The target is a UspA domain-containing protein from Cyanophyceae.

Target sequence: MFQKILVAIDTSEIGKQVFESAITLAKATNASLMLLHVLSSEEEGSPYMPIIFSGMGYAGGDKIIENYRQEWEAFAQQGLELLKSRQQAATQAGVQAEYTQRPGTPGKTICDFAQSWEADTIVIGRRGHSGMSELFLGSVSNYVLHHATCFVLVVQ

Starting minibinder sequence: SIIRDEVLYYKGNPIEVIEDSPGNITGIVNPESPLSEREERHLERLLREFFSGYNVRIIIKQQ

Structure prediction before any mutation:
Amino acid sequence: MFQKILVAIDTSEIGKQVFESAITLAKATNASLMLLHVLSSEEEGSPYMPIIFSGMGYAGGDKIIENYRQEWEAFAQQGLELLKSRQQAATQAGVQAEYTQRPGTPGKTICDFAQSWEADTIVIGRRGHSGMSELFLGSVSNYVLHHATCFVLVVQ
Amino acid sequence: SIIRDEVLYYKGNPIEVIEDSPGNITGIVNPESPLSEREERHLERLLREFFSGYNVRIIIKQQ
Repeated sequence: MFQKILVAIDTSEIGKQVFESAITLAKATNASLMLLHVLSSEEEGSPYMPIIFSGMGYAGGDKIIENYRQEWEAFAQQGLELLKSRQQAATQAGVQAEYTQRPGTPGKTICDFAQSWEADTIVIGRRGHSGMSELFLGSVSNYVLHHATCFVLVVQ
Repeated sequence: SIIRDEVLYYKGNPIEVIEDSPGNITGIVNPESPLSEREERHLERLLREFFSGYNVRIIIKQQ
């Protein structure tokens, strides 16, 4: 039976390294990939939530909310384009890959998806302190390695 | 090794991987809390699948 690898993809600079490690692993283990992007307000580059006051006029509140929704749609589309590009690169490298995008809390969503999809391994990037130390795990990777019920490969 | 710049974890426990000789791998785990019998079997199965094609020995250290 072929192994199943879940790859946590985001728009960060380490995301390319995570993907390359997943490709190498998939070749070595004859595995297929699922590329997962979790849409979250915790993700760098995500739109800031606007402040809405309860007394704000109907027309003013509508425009603020619509702008926020449009920014989120653009951010989501950017993530889908990245996912599609990565899937195409995996196919070109001879690795079977699918992709999906899910809203939610990153760590929990990754672990829940891995369980329901029956992943054998999760590949995720380590998030260091703001450029200070590569020894510290980010909050998402720390959550995943402690809560996943399968292997977690942390790319450093 | 393909995991030199990566760290492999099982339920929060890092796994040390040593290639003793060509085709022979030892996985060493020092769990912070004892693994249940089911967890040990699961870890063993996962590690053997991860390193398919190798002779895999697994050492789970006790606290």

All structures and outcomes here are computed rather than measured, with each effect judged at the predicted binding interface.

What does L46V do in the binder's first helix?

Result: Predicted binding is much weaker, and the starting design remains the current lead. L46 rests against target F151, whereas the valine variant cannot be placed on the target with confidence. Valine is shorter and its β-branch suits helices poorly, so lost reach or a less stable helix may be responsible.

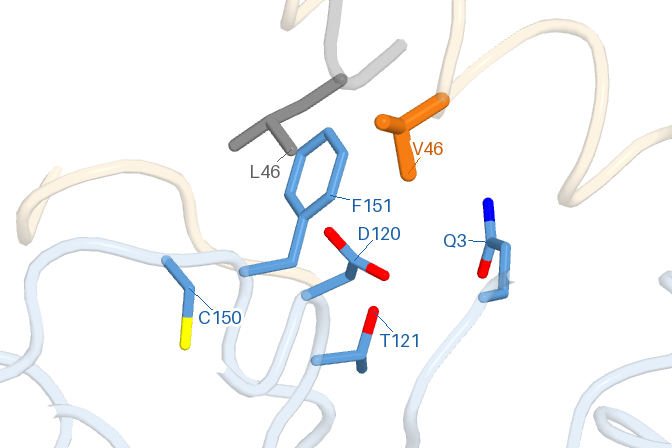
L46V near target Q3, D120, T121 and F151, with the old side chain gray, the new one orange and target residues blue. Dashes in these pictures mark polar contacts in a single prediction; the description keeps to bonds found in a majority of the models.

How does the binder respond to G12Y, in the loop after its first strand?

Result: The substitution is expected to reduce affinity and is dropped. G12 makes a backbone hydrogen bond with target L145, while the tyrosine variant yields no reliable model of the complex. The loop may depend on glycine's small size or backbone freedom.

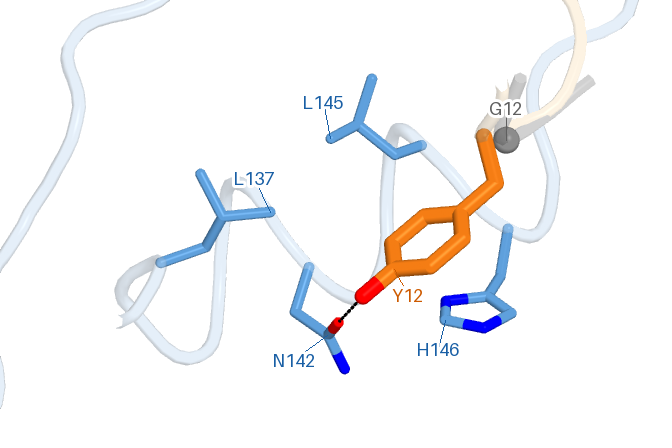
G12Y with target L137, N142, L145 and H146.

What happens with Y10F, on the binder's first strand?

Result: This variant is a poorer predicted binder, so Y10 stays. Both rings lie against target F151, and the contacts do not explain why removing the hydroxyl matters.

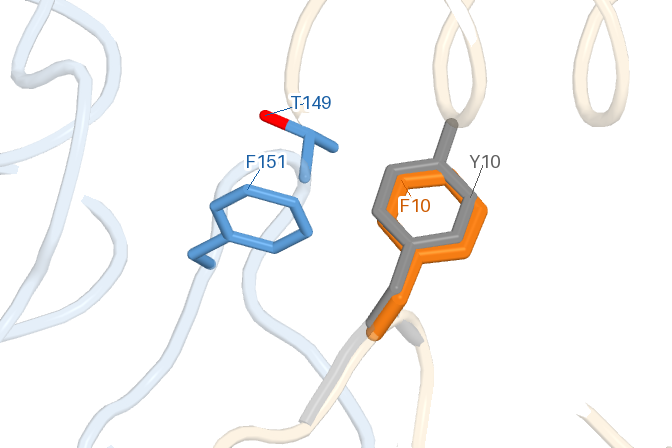
Y10F beside target T149 and F151.

How does E6F, on the same strand, compare with the current lead?

Result: It is inferior by the score and is set aside. E6 hydrogen-bonds to target S21 and lies against target L153 and V155. Phenylalanine touches all three but cannot form that hydrogen bond. Elsewhere, binder R4 and V7 pick up target Q156, binder F50 reaches target F2, and binder E49 no longer sits close to the like charge of target D120. These apparent gains do not translate into a better outcome, perhaps because the ring is too bulky for the site.

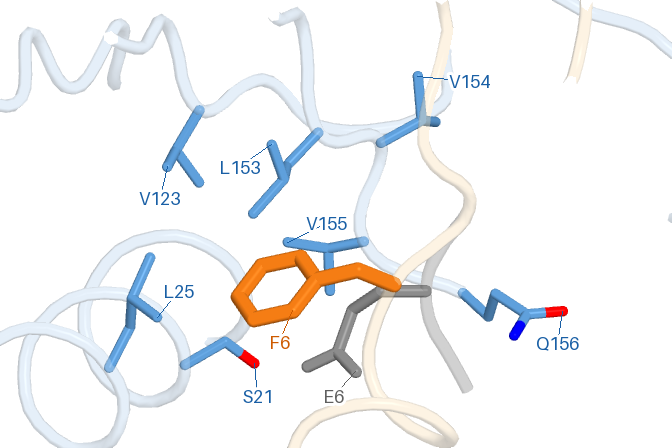
E6F among target S21, L153, V155 and Q156.

And what about E6A?

Result: Predicted binding is stronger, and this variant becomes the current lead. Alanine also gives up the hydrogen bond to target S21 while keeping contact with target L153 and V155, so that bond is dispensable. A methyl group probably suits this nonpolar patch because it brings neither glutamate's charge nor phenylalanine's bulk.

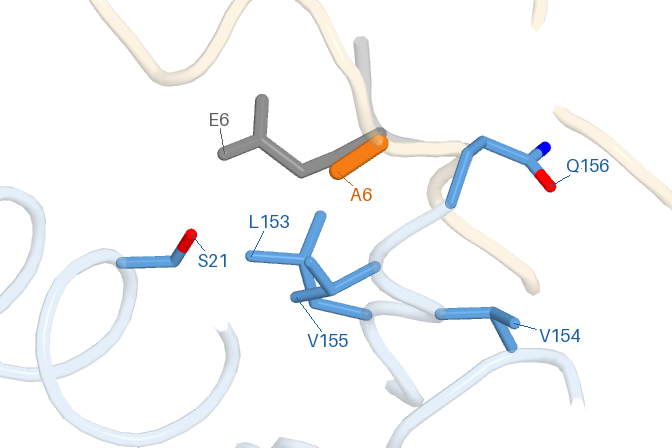
E6A with target S21, L153 and V155.

What is the effect of L46K in the binder's helix?

Result: The substitution is expected to enhance affinity and joins E6A in the current lead. Like leucine, lysine lies against target F151. Binder I2, I3 and Y10 gain contact with target A28, L153 and C150, respectively. Binder L43 leaves target F151, and binder E49 loses both its backbone hydrogen bond to target Q3 and its closeness to the negatively charged target D120.

Lysine is longer than valine and better suited to a helix, and its hydrocarbon stem can cover a ring while its charge stays in water. The benefit may also come from the wider shift in contacts.

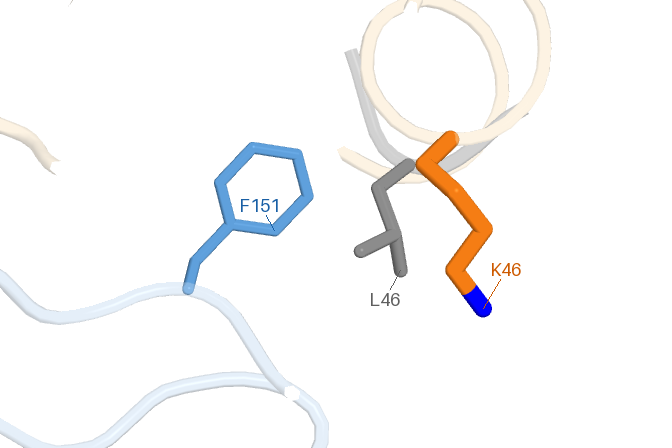
L46K against target F151.

How do K46W and L47W, neighbors in that helix, fare together?

Result: The double variant is a far poorer predicted binder, and neither substitution is kept. W46 still touches target F151 and adds a hydrogen bond to the backbone of target D120. W47, however, has no stable contact with the target, whereas L47 lies against F151. Binder I3 and L43 gain target L25 and F151, while binder I2 and Y10 lose target A28 and C150. Two large rings may disturb the fit of the helix, but their individual effects cannot be separated.

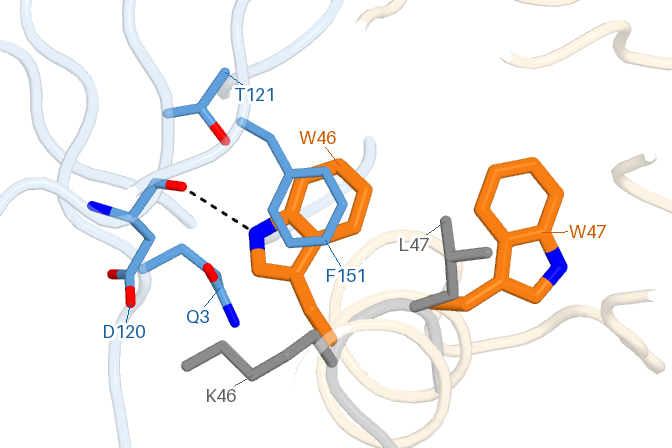
K46W and L47W near target Q3, D120, T121 and F151.

What follows from F51I, in the loop just beyond the helix?

Result: Predicted binding is much weaker, so F51 is retained. Neither side chain touches the target consistently in these models, which leaves the loss unexplained by direct contacts. The ring might support the binder's own fold.

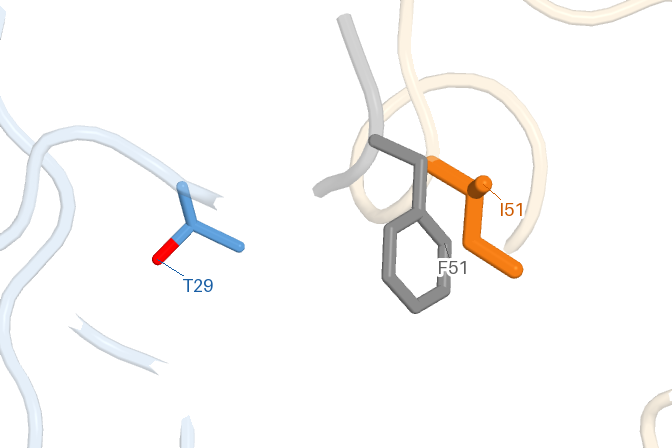
F51I near target T29.

What comes of pairing V7T, on the binder's first strand, with G53L, in the loop after the helix?

Result: The pair is superior by the score, and both substitutions enter the current lead. T7 preserves the backbone hydrogen bond that V7 makes with target V154, and threonine shares valine's strand-friendly branching. L53 reaches target T29, whereas glycine has no lasting contact. That added packing could help, but neither substitution is tested alone, so the credit belongs to the pair.

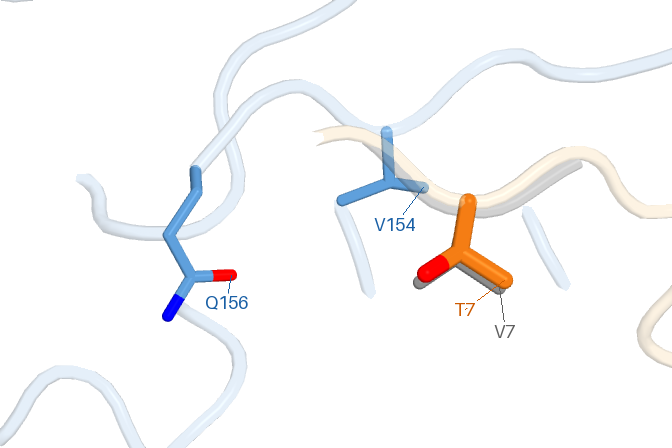
V7T beside target V154 and Q156.

How does D5G, just before the binder's first strand, affect the design?

Result: Predicted binding is essentially unchanged, and the current lead keeps D5. Both residues hydrogen-bond to target Q156 from backbone to backbone, which suggests that the aspartate side chain adds little.

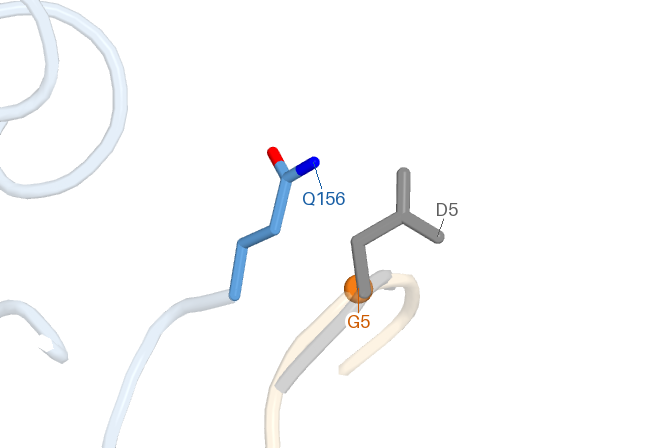
D5G next to target Q156.

What does Y9D do within that strand?

Result: It is expected to reduce affinity sharply and is not carried forward. Y9 lies across target L145 and V154 and makes a backbone hydrogen bond with target V152. Aspartate keeps that bond and the L145 contact but no longer reaches V154. Binder K11 gains target T149, while binder I2 loses target A28. The likely cost is replacing a broad ring with a short, charged group on a hydrophobic surface.

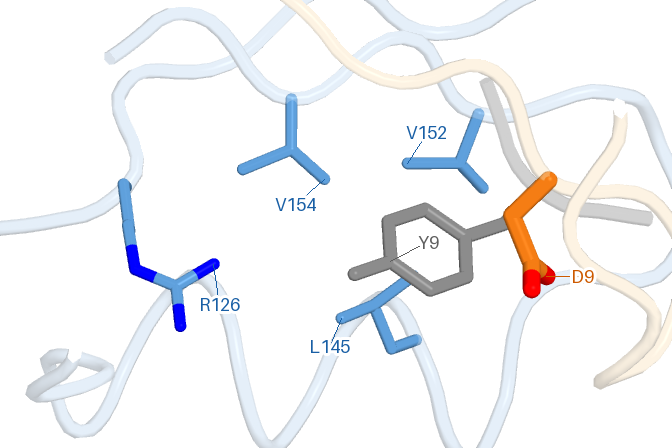
Y9D with target R126, L145, V152 and V154.

How does the helix substitution E49F turn out?

Result: This variant is far inferior by the score, and E49 stays. The glutamate only grazes target Q3, whereas F49 makes a backbone hydrogen bond to it and presses against both Q3 and target D120. Binder I3 trades target L153 for L25, and binder L43 regains target F151, while binder I2 and F50 lose target A28 and T29. A bulky nonpolar ring seems poorly matched to these polar neighbors and may displace better contacts.

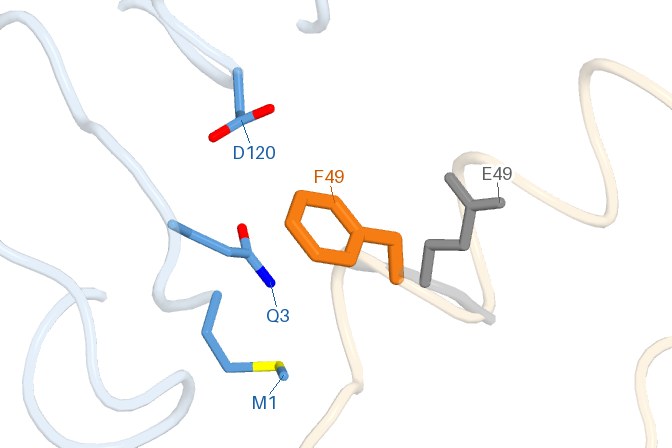
E49F near target M1, Q3 and D120.

What about F50L, at the next position in the helix?

Result: The variant is a better predicted binder and takes over as the current lead. F50 touches target L25, T29, T121 and F151. Leucine keeps T29 and F151, gives up the others and adds target Q3. Binder I3 now reaches L25, while binder I2 leaves target A28. A smaller side chain that is still hydrophobic may fit this site more comfortably and leave room for I3.

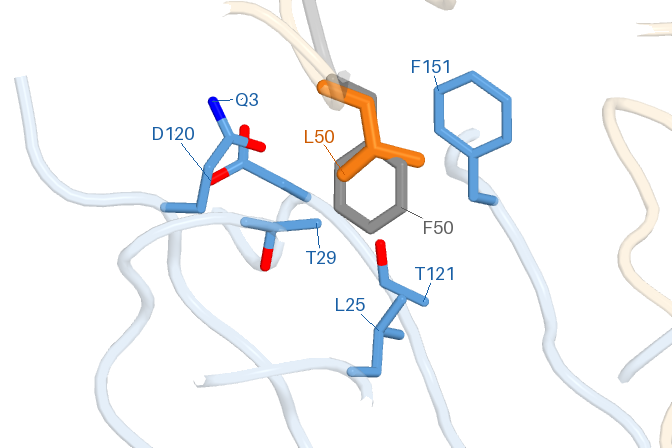
F50L among target Q3, L25, T29, T121 and F151.

What happens when L47I in the helix is combined with L53P in the following loop?

Result: The two designs score about the same, so the current lead stands. Isoleucine maintains the contact that L47 has with target F151. L53 by now only brushes target K27, A28, T29 and N30, and proline makes no persistent contact. Position 53 thus appears peripheral in this design, although opposing effects of the two substitutions could be cancelling.

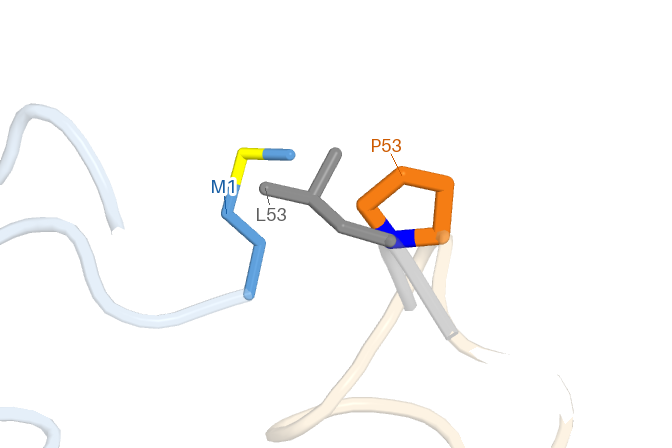
L53P near target M1, with the old binder laid onto the new pose.

How does I3F, near the binder's N-terminus, compare?

Result: No real change in affinity is expected, and I3 is kept. Isoleucine touches target T24, L25 and L153. Phenylalanine holds on to the two leucines but not T24, and binder L50 loses contact with target Q3. Either hydrophobic shape seems able to cover this patch.

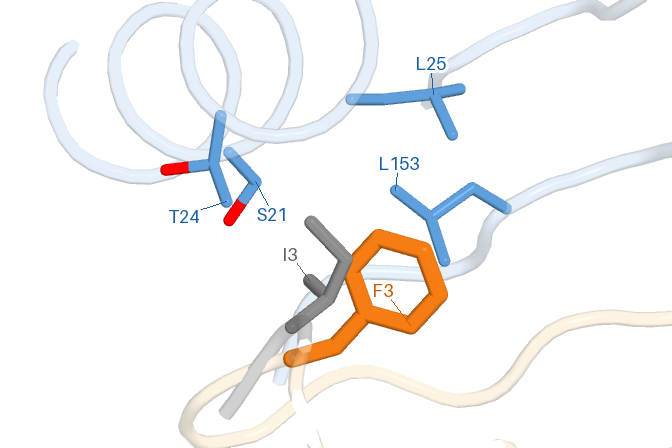
I3F with target S21, T24, L25 and L153.

What is the effect of L50N in the binder's helix?

Result: Predicted binding becomes much weaker, and leucine stays. Asparagine still touches target F151 and forms a hydrogen bond to target T121, but it loses leucine's contacts with target Q3 and T29. Binder G12 also regains its backbone hydrogen bond with target L145. The new bonds apparently cannot make up for placing a polar amide where both leucine and phenylalanine provide nonpolar packing.

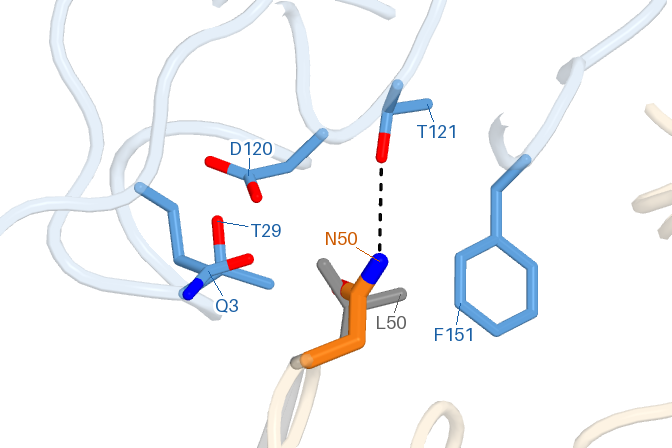
L50N among target Q3, T29, T121 and F151.

How does the design respond to E49A, in the same helix?

Result: The variant is about as good a predicted binder as the current lead, which keeps E49. In this design the glutamate hydrogen-bonds to target Q3 through its backbone, and alanine does likewise. The side chain therefore seems to contribute little, and the trouble with E49F probably lies in the added ring rather than the lost charge.

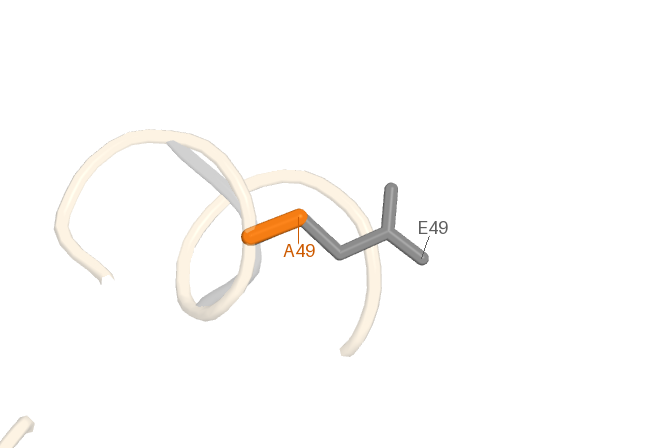
E49A, with no target residue close enough to be drawn.

What does I15W do on the binder's second strand?

Result: It is expected to reduce affinity and is discarded. I15 sits against target F151, but tryptophan makes no stable contact with the target. Its large ring probably cannot fit among the other binder side chains gathered around F151.

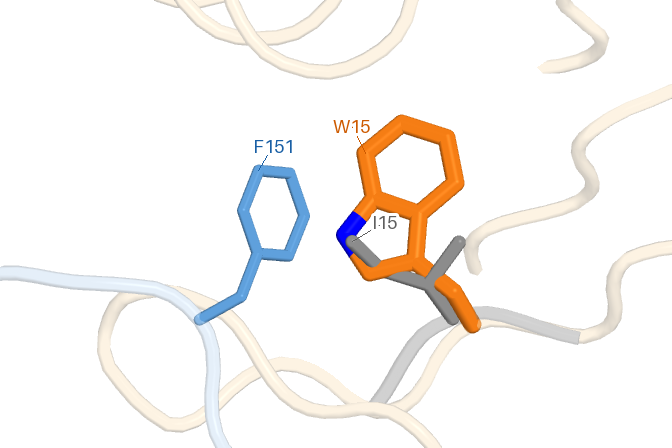
I15W beside target F151.

The best design overall carries E6A, V7T, L46K, F50L and G53L. Its predicted binding is much stronger than that of the starting design, and its interface is modelled with confidence.

Final sequence: SIIRDATLYYKGNPIEVIEDSPGNITGIVNPESPLSEREERHLERKLRELFSLYNVRIIIKQQ

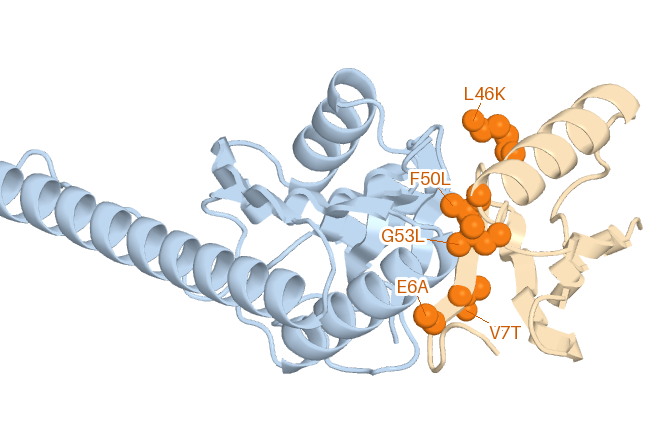
The whole final complex, with the target pale blue, the binder pale orange and the side chains that differ from the start shown as orange spheres.

What does this target want from a binder? The predictions favor a strand paired with the target's C-terminal strand, with backbone hydrogen bonds from binder positions 5, 7 and 9 to target Q156, V154 and V152. Along it, they favor a small alanine at 6, a tyrosine at 9 to cover target L145 and V154, and another at 10, followed by glycine at 12 in the loop.

Target F151 is the hub of the modelled interface, surrounded by binder L8, Y10, I15, K46, L47 and L50. The preferred side chains are long, flexible lysine at 46 and medium-sized aliphatic residues at 15, 47 and 50. At the edge, isoleucine or phenylalanine at 3 covers target L25 and L153. Phenylalanine is favored at 51 and in the final model touches target L25 and T29, while binder Y54 rests on target A28.

The predictions argue against large rings at binder positions 6, 12, 15 and 49, paired tryptophans at 46 and 47, valine at 46, and short polar or charged residues at 9 and 50. They reward a well-fitting nonpolar surface more reliably than an extra hydrogen bond or a longer roster of contacts.